# Nanobody variants against a BolA-like protein

A helix-borne tyrosine, offering a ring for packing and a hydroxyl for hydrogen bonding, sits at the centre of this site on a BolA-like protein from Chlamydomonadales. Nothing was measured in the lab: both the structures and the effects of mutations were computed.

Target sequence: MAEASGPISNAIKTKLTEALQPTSMRLVNQSSAHSGHFGHDGSAASDSGETHFKLEVVSTRFDKMPMIKRHQLIYSLLDEEIKAGVHALTMSTKTPTEAAR

Starting nanobody: AVQLQASGGGFVQPGGSLRLSCAASGFTFSDYSMGWFRQAPGKEREFVSAIHYFIDRTYYADSVKGRFTISRDNSKNTVYLQMNSLRAEDTATYYCARLDRYILGGGYSTALYAVWGQGTQVTVSS

Computed backbone of the complex, before any changes:
Amino acid sequence: MAEASGPISNAIKTKLTEALQPTSMRLVNQSSAHSGHFGHDGSAASDSGETHFKLEVVSTRFDKMPMIKRHQLIYSLLDEEIKAGVHALTMSTKTPTEAAR
Amino acid sequence: AVQLQASGGGFVQPGGSLRLSCAASGFTFSDYSMGWFRQAPGKEREFVSAIHYFIDRTYYADSVKGRFTISRDNSKNTVYLQMNSLRAEDTATYYCARLDRYILGGGYSTALYAVWGQGTQVTVSS
Repeated sequence: MAEASGPISNAIKTKLTEALQPTSMRLVNQSSAHSGHFGHDGSAASDSGETHFKLEVVSTRFDKMPMIKRHQLIYSLLDEEIKAGVHALTMSTKTPTEAAR
Repeated sequence: AVQLQASGGGFVQPGGSLRLSCAASGFTFSDYSMGWFRQAPGKEREFVSAIHYFIDRTYYADSVKGRFTISRDNSKNTVYLQMNSLRAEDTATYYCARLDRYILGGGYSTALYAVWGQGTQVTVSS
């Protein structure tokens, strides 16, 4: 899958970098793998082909944080991008200790 | 014990409406996305609709878009399926299920759901 590089992808990377100060982060645009079901819907995400993402992020901010809270934090941080038409987001959210396994 | 109990099925004429309910117990309902599936005799269980646990996002199979509406009431630990403009092909046993993944997106595969309710029968016939 291609590394994500459009305007919505850049906003996601910027917001997560500032909020989580990750030790690593990878954002993959998976929208082409889901073409055909979601035609143009008039959203900014659809206009830029940025509707489906896979996110891998490693951050000490997740220390002692249950998985559901990590995901809720990211959803809150990305409220604008989700409203801009991001339809699907799968996430791996680990601490550095968890990632070293 | 984790339980889901679906109800509200019945016999209805084409064009009619039914509202299904699925009451949940034994877990923190507000932490989980929920889905509805259906199974007609001789067919595989198929995705109908899903609702995300945290953000305002719902998902529908193409065959039901515009006719069915999923909703939830976390204060009652209940997910609903409002079914309007019913057709003979909607005849099936309807199941509610708990999505055991923390994803944004419809859980379209039965494999993503670990907890299932008993079905409720919907029969649409003139």

Numbering runs sequentially along each chain, with no antibody scheme. In the starting model, the binder's CDR2 and CDR3 loops met around target Y75, while CDR1 touched target I68. Every mutation was made in the binder and judged against the best design so far.

1. L104H changed a CDR3 leucine that lay against target Y75, I82, H87 and L89, its backbone hydrogen-bonded to Y75 and L89. The variant underperformed in silico. It could not be placed reliably, but a polar imidazole probably suits this largely hydrophobic patch poorly.

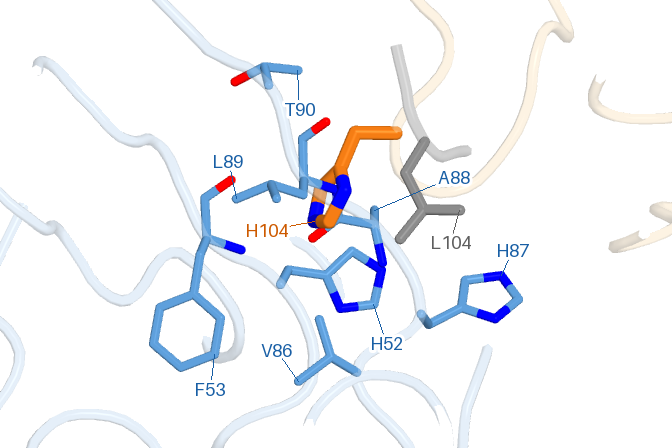
L104H laid onto the earlier design's pose, with the old side chain gray, the new one orange and target residues, including V86, H87 and L89, blue. The close-ups each come from a single predicted structure, whose polar contacts are dashed; a bond that most other predictions lack is treated as absent in the text.

2. Y53P replaced a CDR2 tyrosine resting on target I68 and Y75. Computed binding went down, and no dependable pose emerged. Proline removes the aromatic surface and restricts the backbone, and either could have mattered.

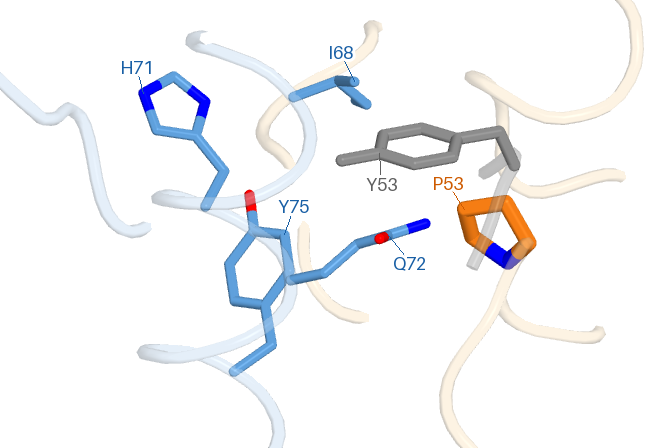
Y53P with target I68, H71, Q72 and Y75.

3. Y53E exchanged the same ring, beside target I68 and Y75, for a carboxylate. This variant also underperformed in silico, leaving the starting design in place. Its placement was uncertain, though a charged group is presumably a poor partner for isoleucine.

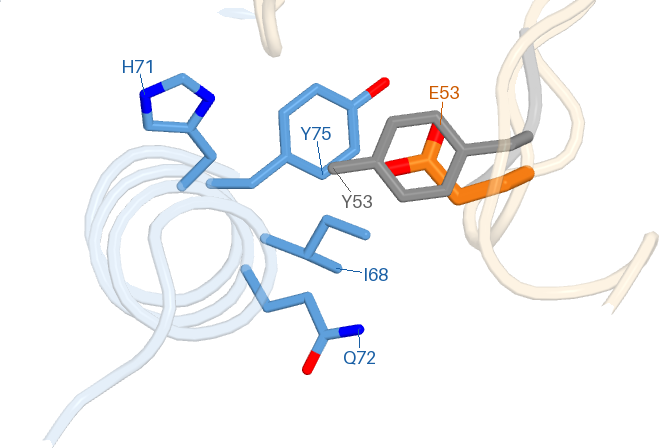
Y53E beside target I68, H71, Q72 and Y75.

4. Y102D altered a CDR3 tyrosine that leaned on target I68 and H71 and hydrogen-bonded to H71 through its backbone. Computed binding went up, and the mutation was carried forward. The aspartate sat against target H71 and Y75 and hydrogen-bonded to both. A short acceptor apparently suited these polar groups well enough to outweigh the loss of binder L104's backbone bond to target Y75.

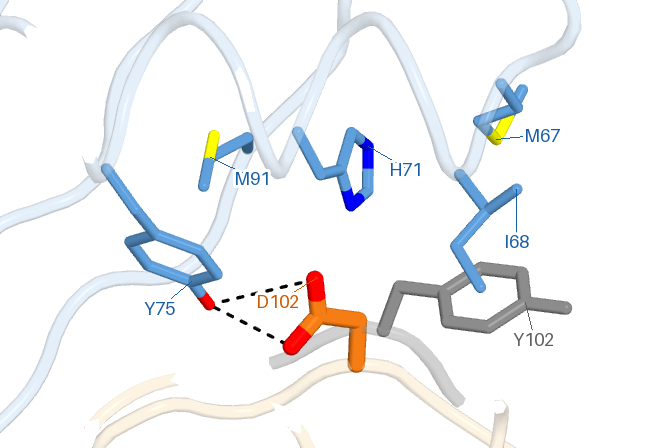
Y102D with target I68, H71 and Y75.

5. D102H put an imidazole in place of that aspartate, the partner of target H71 and Y75. Computed binding fell sharply. The complex was too uncertain to interpret, but histidine is bulkier and lacks the negative charge, so it may not reproduce those bonds.

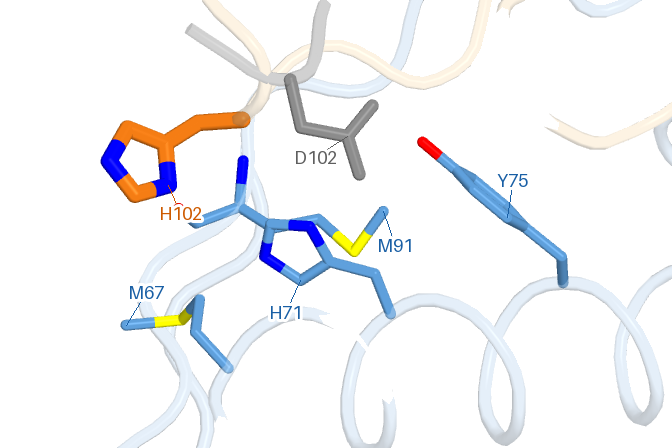
D102H near target M67, H71 and Y75.

6. Y53Q changed the CDR2 tyrosine, which now touched target I68 and Q72. The variant underperformed in silico. Glutamine only grazed I68, binder H52 lost its hydrogen bond to target Y75, and binder L104 lost its contact with target I82 and backbone bond to L89. A new salt bridge from binder D31 to target K69 and contact between binder F54 and target I68 did not compensate, suggesting that the tyrosine helps seat both loops.

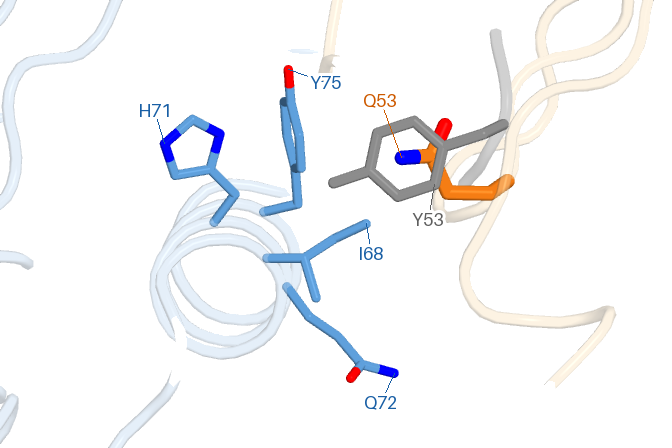
Y53Q with target I68, Q72 and Y75.

7. Y108E replaced a CDR3 tyrosine that had no consistent contact with the target. It outperformed the best design so far in silico and was kept. The glutamate merely brushed H37 in a target loop. A favorable polar interaction is conceivable, but so faint a contact does not explain the gain.

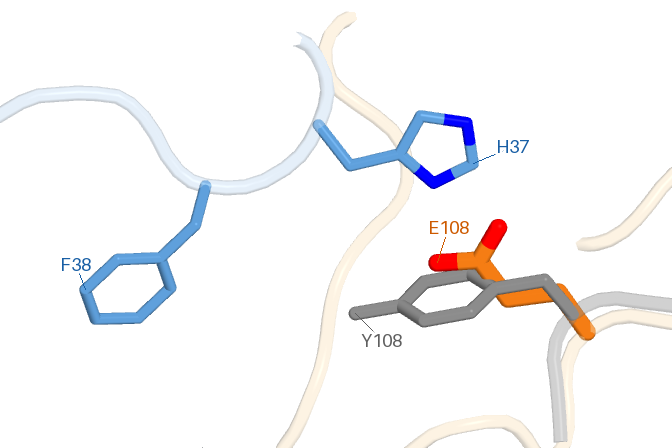
Y108E near target H37 and F38.

8. L104G removed the side chain nestled among target Y75, I82, A88 and L89. Computed binding dropped steeply. Glycine preserved the main-chain hydrogen bond to L89 but none of the packing, which points to the hydrophobic side chain as a major contributor.

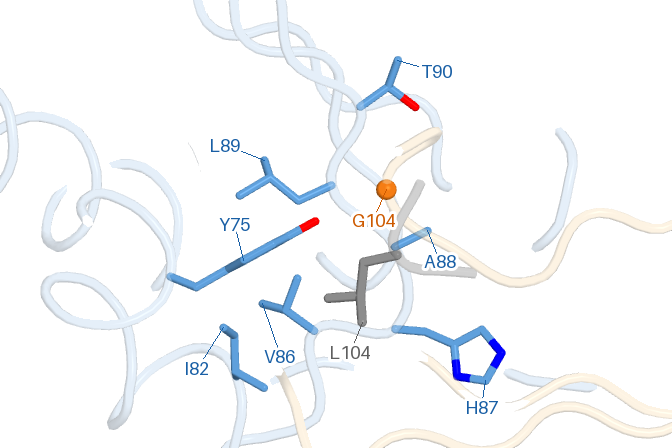
L104G among target Y75, I82, A88 and L89.

9. I55V trimmed one carbon from a CDR2 residue touching target Y75 and I82. Computed binding rose, and V55 joined D102 and E108 in the best design so far. Valine touched the same residues, so the contacts leave the gain unexplained; perhaps the smaller side chain fitted more easily.

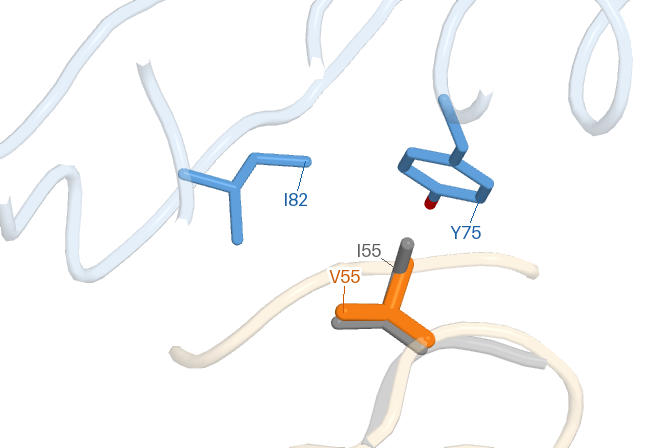
I55V against target Y75 and I82.

10. D102T swapped the carboxylate bonded to target H71 and Y75 for a neutral, branched alcohol. In silico, the variant underperformed. Threonine still bonded to H71 but reached Y75 through its backbone, while binder L104 regained its backbone bond to target Y75 and its contact with H87. Engaging both H71 and Y75 with the side chain seems to have been worth more.

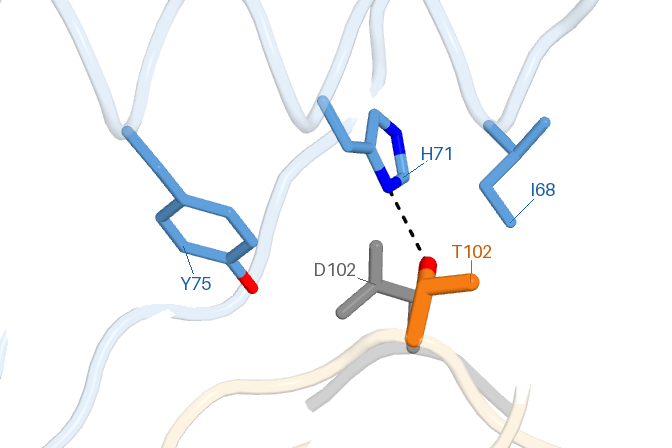
D102T with target I68, H71 and Y75.

11. G105F added a ring to a CDR3 glycine that only skimmed target H87 and A88. Computed binding went down, even though the phenylalanine packed against both. The loop may need glycine's flexibility or small size more than extra contact.

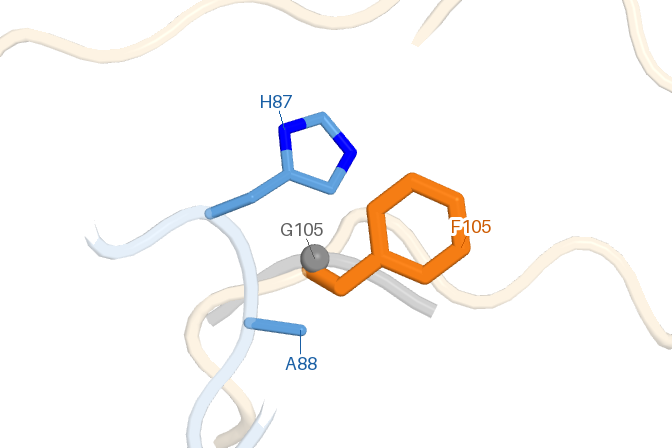
G105F beside target H87 and A88.

12. Y53L put an aliphatic side chain where tyrosine met target I68 and Q72. The variant underperformed by a wide margin in silico and gave no trustworthy pose. Together with the proline, glutamate and glutamine results, this suggests a need for tyrosine's flat ring or hydroxyl that hydrophobicity alone cannot meet.

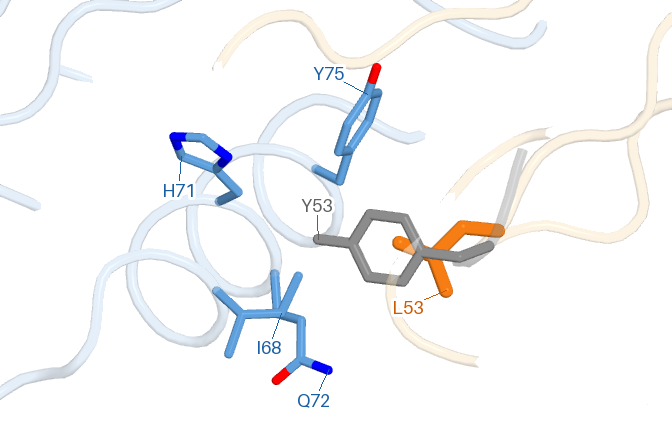
Y53L near target I68, Q72 and Y75.

13. E108L made the glutamate at the fringe of target H37 hydrophobic. Computed binding declined. Leucine found no stable partner, and binder I103 lost contact with target T90. Since glutamate ranked above both tyrosine and leucine, this peripheral position may prefer a charged, well-solvated group.

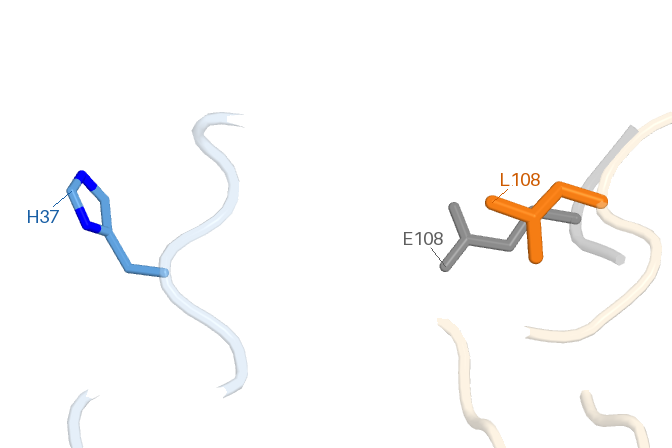
E108L near target H37.

14. F54L replaced a CDR2 ring lying across Q72 and Y75 on the target helix. Computed binding went down a long way. Leucine still reached both residues, but neighboring binder Y53 lost target Q72. The broad ring probably covered the helix better and helped position its neighbor.

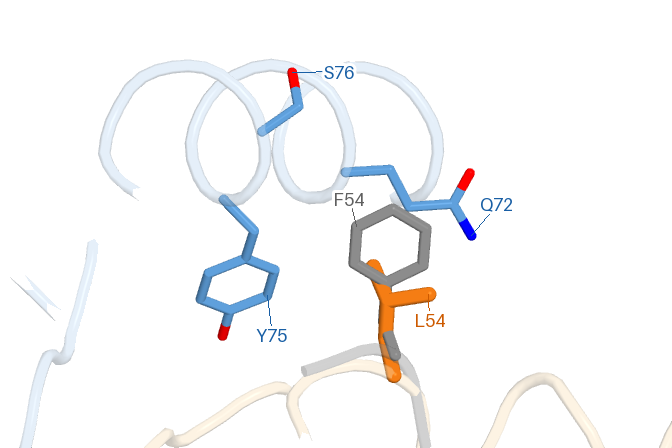
F54L against target Q72, Y75 and S76.

15. R57Y changed the CDR2 arginine that hydrogen-bonded to the backbone of target I82, V86 and H87. The variant underperformed in silico. Tyrosine simply rested on H87, binder Y59 lost its bond and packing there, and binder L104 gained target H87 but lost Y75. A single hydroxyl presumably cannot replace a guanidinium group donating to clustered carbonyls.

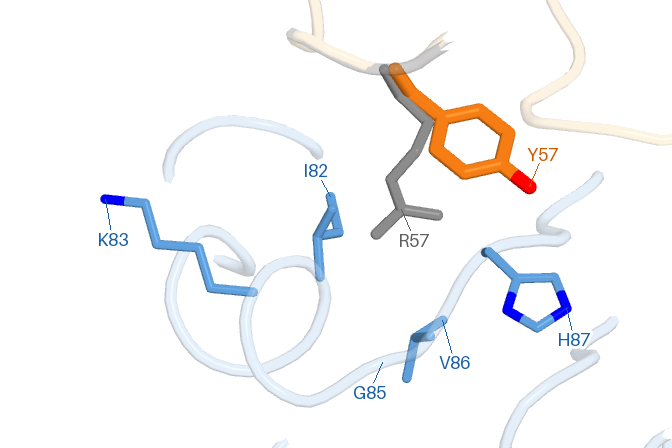
R57Y with target I82, V86 and H87.

16. L104F enlarged the leucine, by then packed against target Y75, I82 and L89. Computed binding fell heavily. Phenylalanine kept those contacts and the backbone bond to L89 and added target V86, H87 and A88, but binder I103 came away from target T90. With histidine and glycine also disfavored, the patch appears to select for leucine's shape as well as its hydrophobicity.

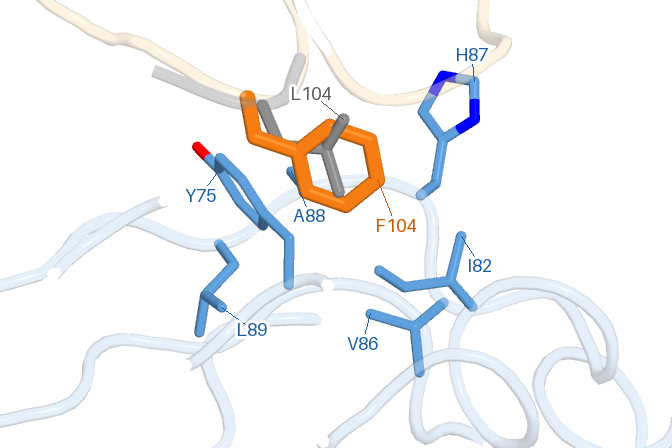
L104F among target Y75, I82, V86, H87, A88 and L89.

The best design overall carried I55V/Y102D/Y108E. It far outperformed the start in silico, and its interface was predicted with confidence.

Final nanobody: AVQLQASGGGFVQPGGSLRLSCAASGFTFSDYSMGWFRQAPGKEREFVSAIHYFVDRTYYADSVKGRFTISRDNSKNTVYLQMNSLRAEDTATYYCARLDRDILGGGESTALYAVWGQGTQVTVSS

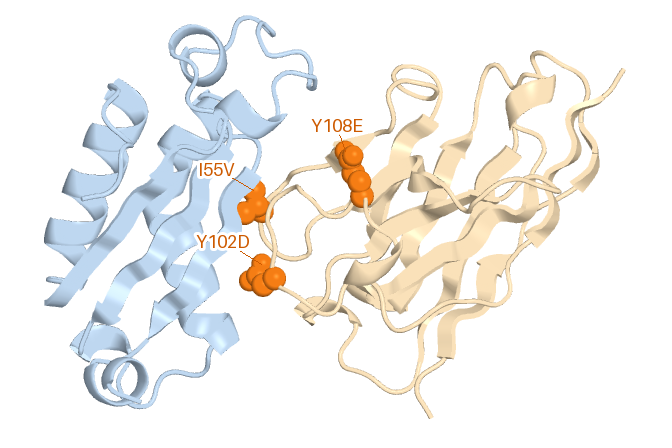
The final complex, with the target pale blue, the binder pale orange and the side chains changed by I55V/Y102D/Y108E as orange spheres.

For this target, the predictions favor a binder that surrounds Y75 with closely fitted side chains. In CDR2, that means aromatic Y53 and F54 along the target helix, a compact valine at 55, and R57 donating hydrogen bonds to the target backbone. Binder H52 and Y59 add bonds to target Y75 and H87, though neither was varied. In CDR3, they favor aspartate at 102 to engage target H71 and Y75, leucine at 104 against target Y75, I82 and L89, glycine at 105 and, for less clear reasons, glutamate at 108. They argue against removing the binder's rings at 53 and 54, putting rings at 57, 102, 104 or 105, or stripping the side chain from 104.